# Side-chain requirements for a nanobody against an excinuclease ABC subunit C domain

A protein surface that mixes nonpolar side chains, exposed backbone and flexible charged groups poses a chemical problem: a binder must fit its shape while compensating for the water it strips from polar atoms. The site considered here, formed by strands, helices and loops of a bacterial excinuclease ABC C subunit domain protein, was such a surface. All structures were predicted, and every effect on binding was computed from them rather than measured.

Target sequence: METSESRGPCSLYILYSEEADRYYAGISRDPYRRLAFHNSMERGFTSRYRPWKLLYVKEYPSRIEAQRAEKKVKSWKSRKMTEKVIKGELSV

Starting nanobody sequence: QLQLVESGGGLVQAGGSMRLSCAASGSIIGYALGWHRQAPGKQRELVAAITNGGTAYDDSVKGRFTISRDNTKNTVYLQMNSLKVEDTAVYYCARKPLKPRSRKDYWGQGTQVTVSS

Predicted starting complex, target first:
Amino acid sequence: METSESRGPCSLYILYSEEADRYYAGISRDPYRRLAFHNSMERGFTSRYRPWKLLYVKEYPSRIEAQRAEKKVKSWKSRKMTEKVIKGELSV
Amino acid sequence: QLQLVESGGGLVQAGGSMRLSCAASGSIIGYALGWHRQAPGKQRELVAAITNGGTAYDDSVKGRFTISRDNTKNTVYLQMNSLKVEDTAVYYCARKPLKPRSRKDYWGQGTQVTVSS
Repeated sequence: METSESRGPCSLYILYSEEADRYYAGISRDPYRRLAFHNSMERGFTSRYRPWKLLYVKEYPSRIEAQRAEKKVKSWKSRKMTEKVIKGELSV
Repeated sequence: QLQLVESGGGLVQAGGSMRLSCAASGSIIGYALGWHRQAPGKQRELVAAITNGGTAYDDSVKGRFTISRDNTKNTVYLQMNSLKVEDTAVYYCARKPLKPRSRKDYWGQGTQVTVSS
């Protein structure tokens, strides 16, 4: 059975690490908890470049829609395009 | 240098309301803005954020606090309703850089909010 996360609203979020000079895009029903998790996580990509700052959040009606937006952002492999989303110059 | 000045803090009874303002000396258009708070003996925590895609809140304040902005006045607000004693803290406004390589977060000096029971 699908979780409550898959049935309710879900957000695309974009984080920035000043230490790494890198962006990270993800999705979550609770982007604030997700931010705290990334900042406390001992393993994985995001744990080495703490702290992360939340620069963008957009809520979608479903996880599927948020996933499509996440995949779009990641597919560009472009800091410039990611920065345009953050600035509000490009919609996802 | 950008300056952020918080105002609107003070003493309020539990259950009451208060509105904080954060006036910026320059443009806030296109930036991510946030309110943080620090209670005595605790770490500073993000309470609310407003970005170009929307807003997000810590669970402890959802439904009670509202972040908003007026771009023409370069001002960010935090409306705080149904205040609780645990909301007592110094509240800080922050503006996050859009291109952060050579830029820093800008922070206000903070405004004290004290909620009495």

Each mutant was made from, and compared with, the best design up to that point, termed the template. Numbering runs sequentially along each chain and follows no antibody scheme. Residues belong to the nanobody unless identified as the target's.

1. The change Asp105→Glu lengthened a CDR3 side chain that lay against target Lys53 and formed a salt bridge with it. The mutant was expected to bind about as well as the starting design, which remained the template. Glutamate kept both interactions, suggesting that the flexible lysine could pair with a carboxylate at either reach.

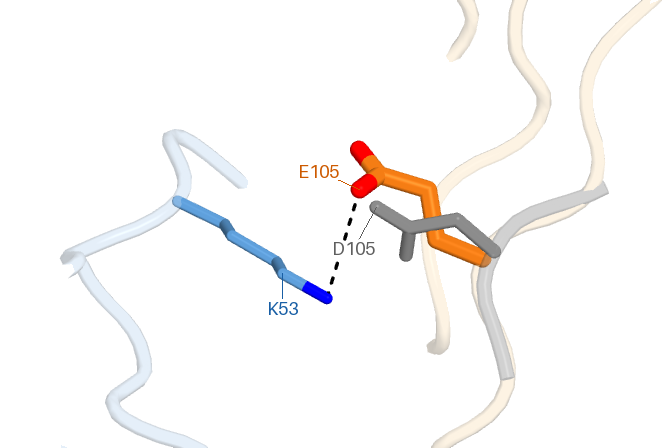
Asp105→Glu beside target Lys53, with the old side chain in gray, the new one in orange and the target in blue. Dashes in these pictures mark polar contacts in a single prediction; the text follows the consensus of the predictions, so the two can differ.

2. In CDR3, Pro100→Ala removed a ring that rested on target Tyr16. Predicted binding was essentially unchanged, and proline was retained. Alanine touched target Tyr16 and Tyr23 and hydrogen-bonded to the latter through its backbone, while the salt bridge from Asp59 to target Arg33 disappeared. These gains and losses may have offset one another.

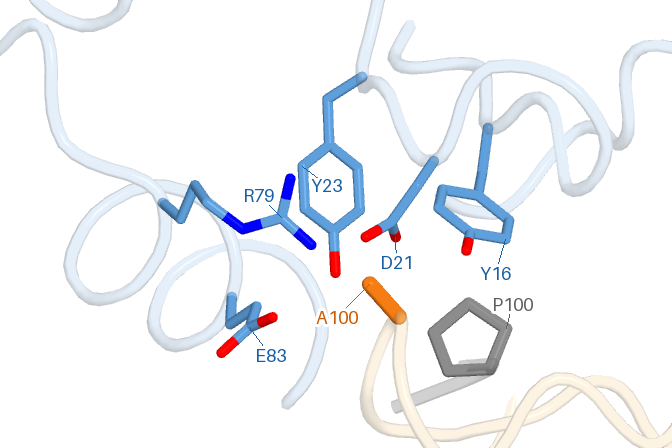
Pro100→Ala with target Tyr16, Asp21, Tyr23, Arg79 and Glu83.

3. Lys99→Ile replaced a CDR3 lysine that only grazed target Glu83. This mutant was expected to be a stronger binder and became the template. Isoleucine settled against target Glu83 and Lys87. Elsewhere, Leu98 reached target Ile86 and Leu46 reached target Leu54, although Ala32 and Lys96 lost contact with target Leu55. Charged residues also carry nonpolar methylene groups, and a branched hydrocarbon probably covered those on this helix better than lysine had.

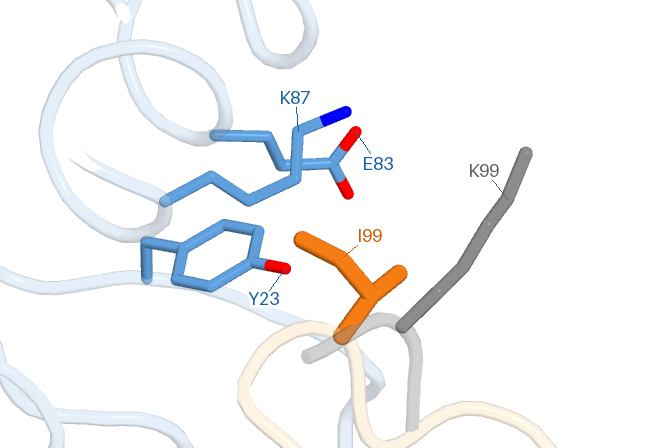
Lys99→Ile with target Tyr23, Glu83 and Lys87.

4. A small CDR2 residue in contact with target Val57 was enlarged by Ala56→Leu. A stronger binder was predicted, and the change was carried forward. Leucine extended to target Pro31, Tyr32 and Leu54, and Asp58 gained a hydrogen bond to that tyrosine. Packing was lost between Leu46 and target Leu54, and between Thr51 and target Val57. The benefit plausibly came from engaging the patch around target Tyr32, which alanine had not reached.

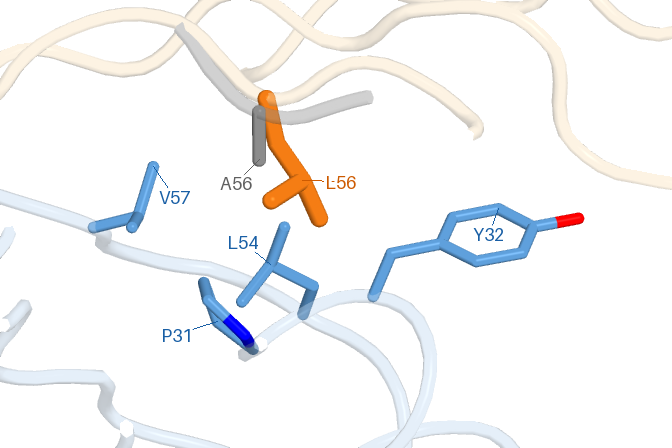
Ala56→Leu with target Pro31, Tyr32, Leu54 and Val57.

5. Gly54→Ala added a methyl group where the CDR2 backbone was hydrogen-bonded to the backbone of target Val57. The result was expected to be a far weaker binder, so glycine stayed. The nanobody shifted on the target: Ala54 met target Leu54, Asn52 took over the backbone bond to target Val57, and Leu46 parted from target Tyr32. The original arrangement probably left no room for a side chain, or required a backbone conformation that glycine adopts most easily.

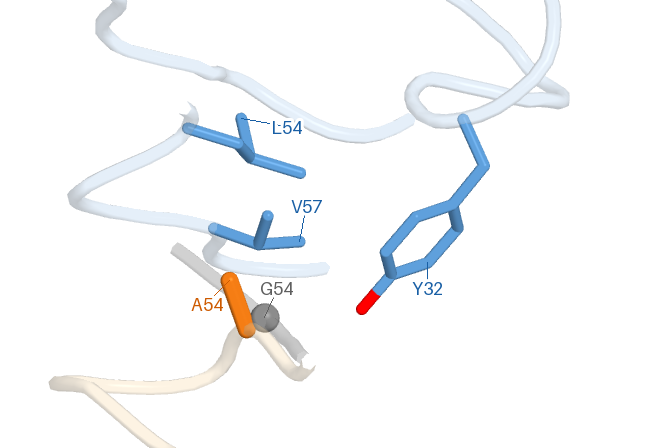
Gly54→Ala with target Tyr32, Leu54 and Val57, the previous binder being superimposed on the new pose.

6. Thr51→Trp placed a bulky indole at a CDR2 position that lay against target Leu55 and Tyr56 and hydrogen-bonded to the backbone of target Val57. Expected to be a much weaker binder, this mutant was set aside. It could not be placed reliably on the target, so its contacts were unknown. Crowding against the strand and loss of the threonine hydroxyl were both plausible causes.

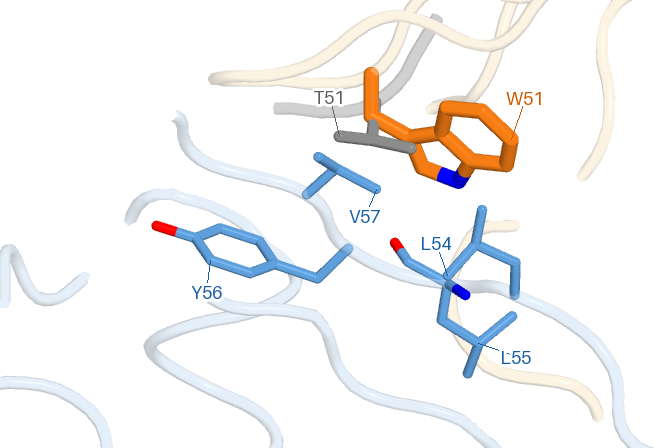
Thr51→Trp with target Leu54, Leu55, Tyr56 and Val57.

7. With Ala49→Gly, CDR2 gave up a methyl group in marginal contact with target Leu54. The prediction was for a weaker binder, and alanine was kept. Glycine made no consistent contact with the target. So small a loss hardly explained the result, although added backbone flexibility or poorer packing within the nanobody may have contributed.

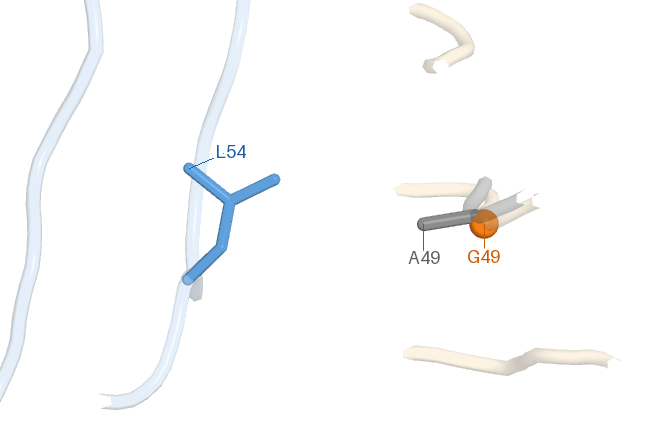
Ala49→Gly beside target Leu54.

8. Asn52→Leu exchanged an amide for a hydrocarbon of similar size. This CDR2 asparagine had hydrogen-bonded to the backbone of target Ile86 and Lys87 while resting against target Lys87 and Gly88. The mutant was expected to be a far weaker binder and was not retained. Leucine kept only the contact with target Lys87, presumably leaving the backbone groups at the end of the helix without a polar partner.

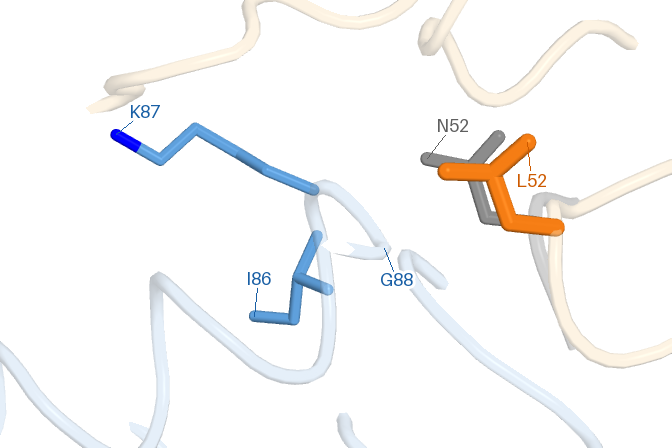
Asn52→Leu with target Ile86, Lys87 and Gly88.

9. Leu98→Ile moved the branch point of a CDR3 side chain that leaned on target Ile86. A weaker binder was expected, and the template stood. Isoleucine touched both Ile86 and Lys87 of the target, so lost contacts did not account for the outcome. Branching nearer the backbone may have suited the loop less well.

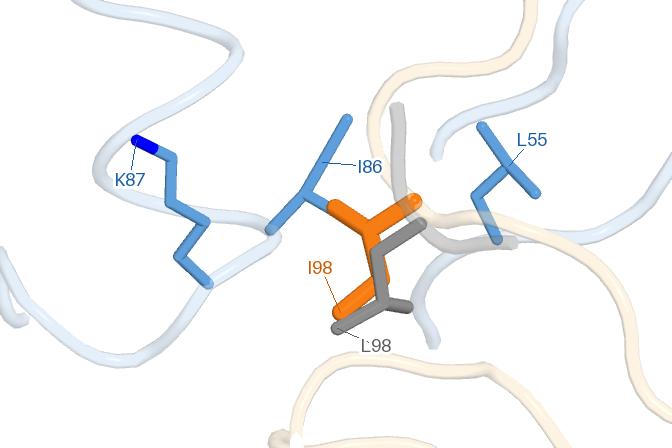
Leu98→Ile with target Leu55, Ile86 and Lys87.

10. In CDR1, Ala32→Val enlarged a residue that merely brushed target Leu54. The mutant was expected to be a stronger binder and replaced the template. Valine sat against target Leu55, and Leu98 gained contact with target Lys87. The added methyl groups probably filled space beside a nonpolar part of the strand.

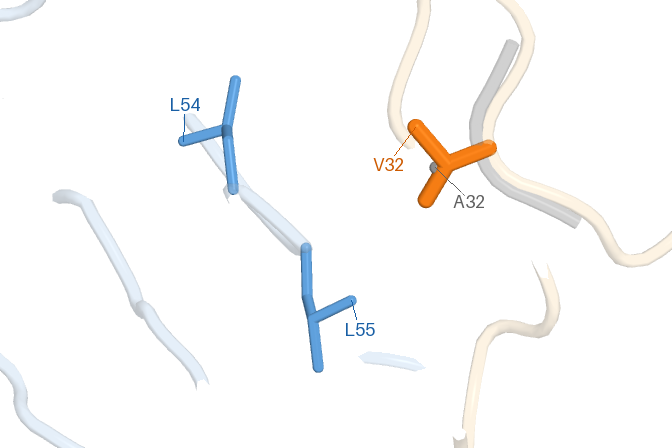
Ala32→Val with target Leu54 and Leu55.

11. Ile99→Arg put a positive charge at the CDR3 position lying across target Glu83 and Lys87. This was predicted to give a weaker binder, and isoleucine remained. Arginine lost that packing and brought its charge near target Lys87, while Leu98 left target Ile86. Repulsion and poorer coverage of the helix apparently outweighed new contacts of Lys96 with target Leu55 and of Arg101 with target Asp21.

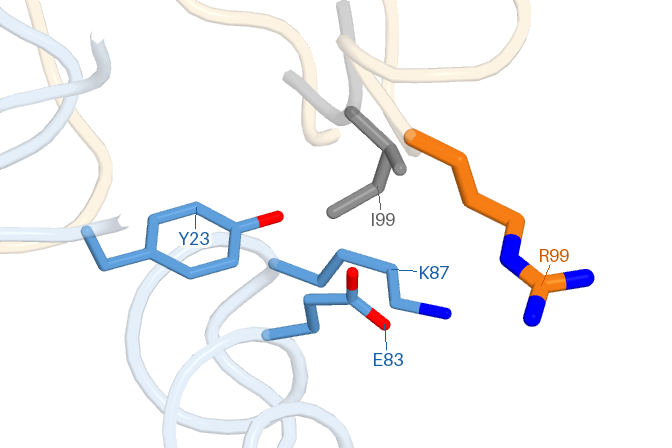
Ile99→Arg with target Tyr23, Glu83 and Lys87.

12. Leu56→Ser substituted a small polar residue for the CDR2 leucine, which by then touched target Pro31, Tyr32, Leu54 and Val57. The mutant was expected to be a comparable binder, and leucine was kept. Serine still touched target Tyr32 and Val57 and hydrogen-bonded to the tyrosine through both side chain and backbone. Among other adjustments, the Ala49 backbone replaced that of Leu46 in bonding to this tyrosine, and Gly54 lost its bond to target Val57. Polar interactions thus seemed able to stand in for nonpolar packing here.

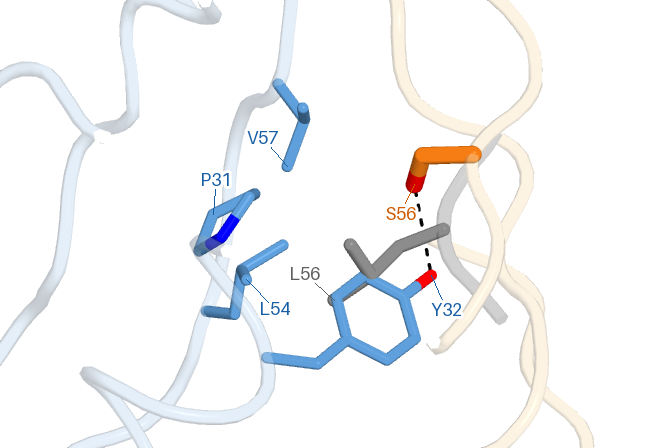
Leu56→Ser with target Pro31, Tyr32, Leu54 and Val57.

13. Tyr57→Lys replaced a CDR2 aromatic residue that made only glancing contact with target Tyr32. Neither a stronger nor a weaker binder was expected, leaving the template as it was. Lysine was equally peripheral, which suggested that this side chain contributed little to the interface.

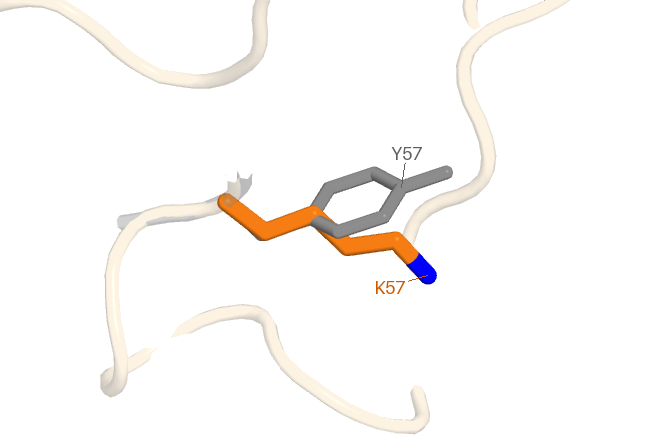
Tyr57→Lys, with no target residue near enough to be drawn.

14. Gly30→Asp introduced a carboxylate at a CDR1 position with no persistent target contact. Expected binding stayed about level, and the change was not adopted. Aspartate likewise found no regular partner and probably remained in solvent.

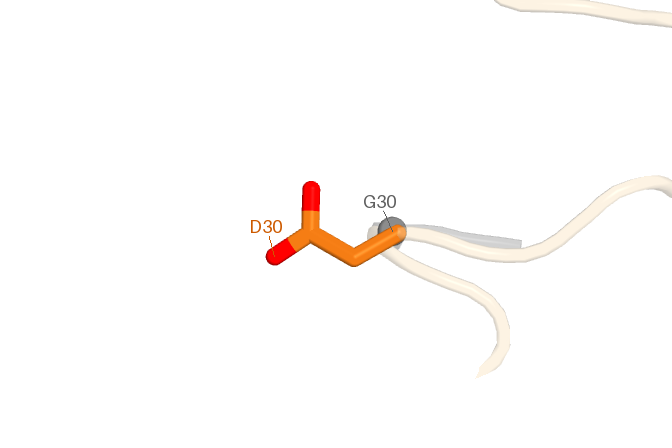
Gly30→Asp, with no target residue within drawing range.

15. Ile99→Tyr set an aromatic ring where the CDR3 isoleucine met target Glu83 and Lys87. The mutant was expected to be a weaker binder and was dropped. Tyrosine touched and hydrogen-bonded to target Lys87, but no longer covered target Glu83, and Leu98 again lost target Ile86. The new hydrogen bond apparently could not repay a poorer fit along the helix.

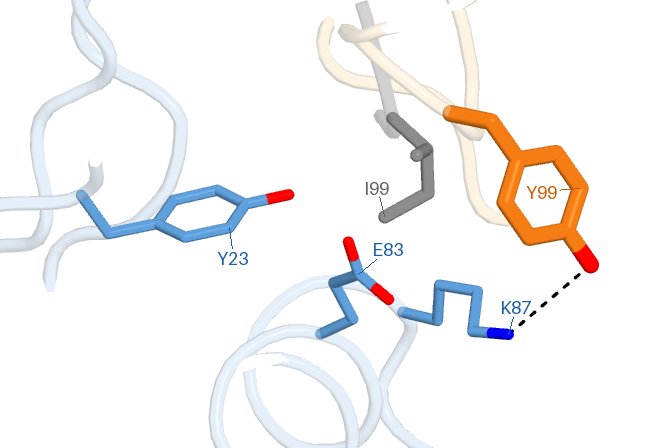
Ile99→Tyr with target Tyr23, Glu83 and Lys87.

16. Gly54→Asp added a charged side chain at the point where CDR2 paired with the backbone of target Val57. A far weaker binder was predicted, and the template was unchanged. No reliable binding arrangement emerged. Since alanine had also fared badly, the likelier cause was the presence of a side chain rather than its charge.

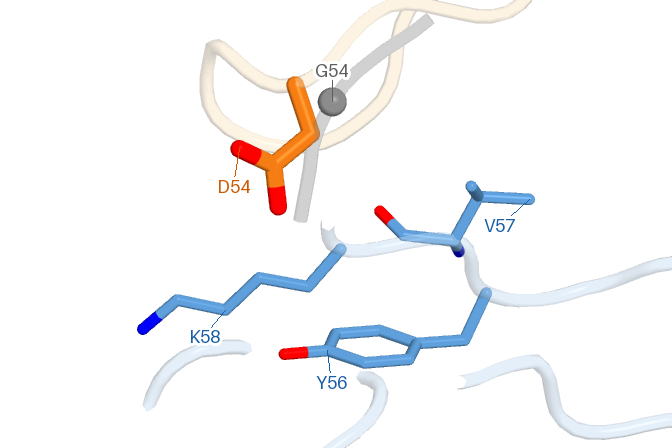
Gly54→Asp with target Tyr56, Val57 and Lys58.

17. Tyr57→Leu put an aliphatic residue at the CDR2 position that skimmed target Tyr32. The mutant was expected to bind much like the template, which kept its tyrosine. Leucine made similarly faint contact, consistent with a position largely indifferent to aromatic, charged or aliphatic character.

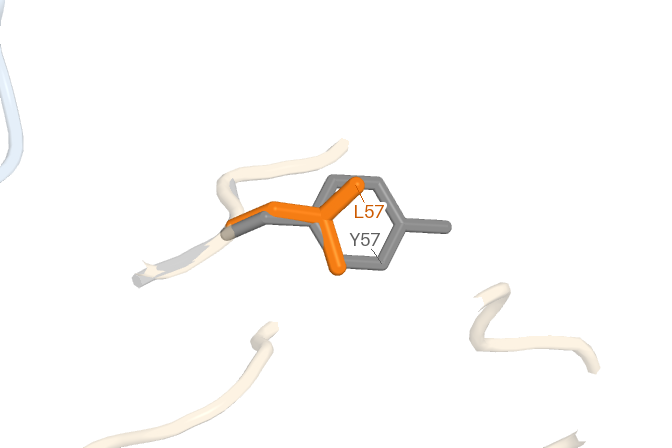
Tyr57→Leu, with no target residue close enough to appear.

The best design overall carried Ala32→Val/Ala56→Leu/Lys99→Ile. It was expected to be a far stronger binder than the starting nanobody, and its interface was predicted with confidence.

Final nanobody sequence: QLQLVESGGGLVQAGGSMRLSCAASGSIIGYVLGWHRQAPGKQRELVAAITNGGTLYDDSVKGRFTISRDNTKNTVYLQMNSLKVEDTAVYYCARKPLIPRSRKDYWGQGTQVTVSS

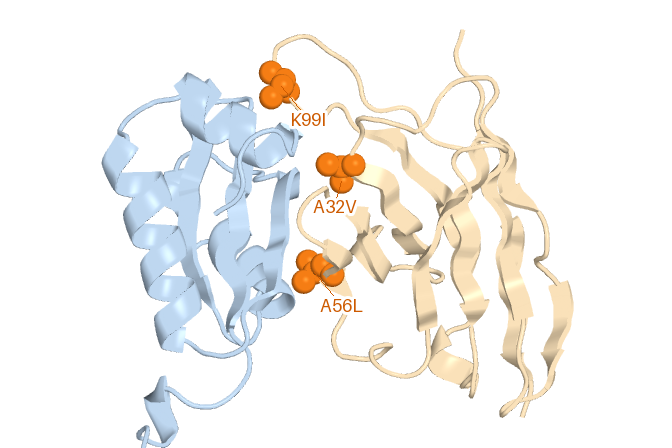
The final complex, with the target in pale blue, the nanobody in pale orange and the side chains of Val32, Leu56 and Ile99 as orange spheres.

Taken together, the predictions favored a close polar fit between CDR2 and the target backbone. Thr51 supplied a compact hydrogen-bonding residue beside target Val57, Asn52 bonded to the backbone of target Ile86 and Lys87, and Gly54 appeared to allow close approach to the strand. Bulk at position 51, a hydrocarbon at 52 and either side chain tried at 54 carried the largest predicted penalties.

Around this core, the predictions favored aliphatic residues of particular shape: Val32 on target Leu55, and Leu98 and Ile99 along the target helix bearing Glu83, Ile86 and Lys87. Position 56 did best when it engaged target Tyr32, whether by leucine packing or serine hydrogen bonds. The models argued against glycine at 49, isoleucine at 98, and a positive charge or tyrosine at 99. Positions 30, 57 and 100 tolerated the changes tried, and either acidic residue at 105 maintained the predicted salt bridge to target Lys53.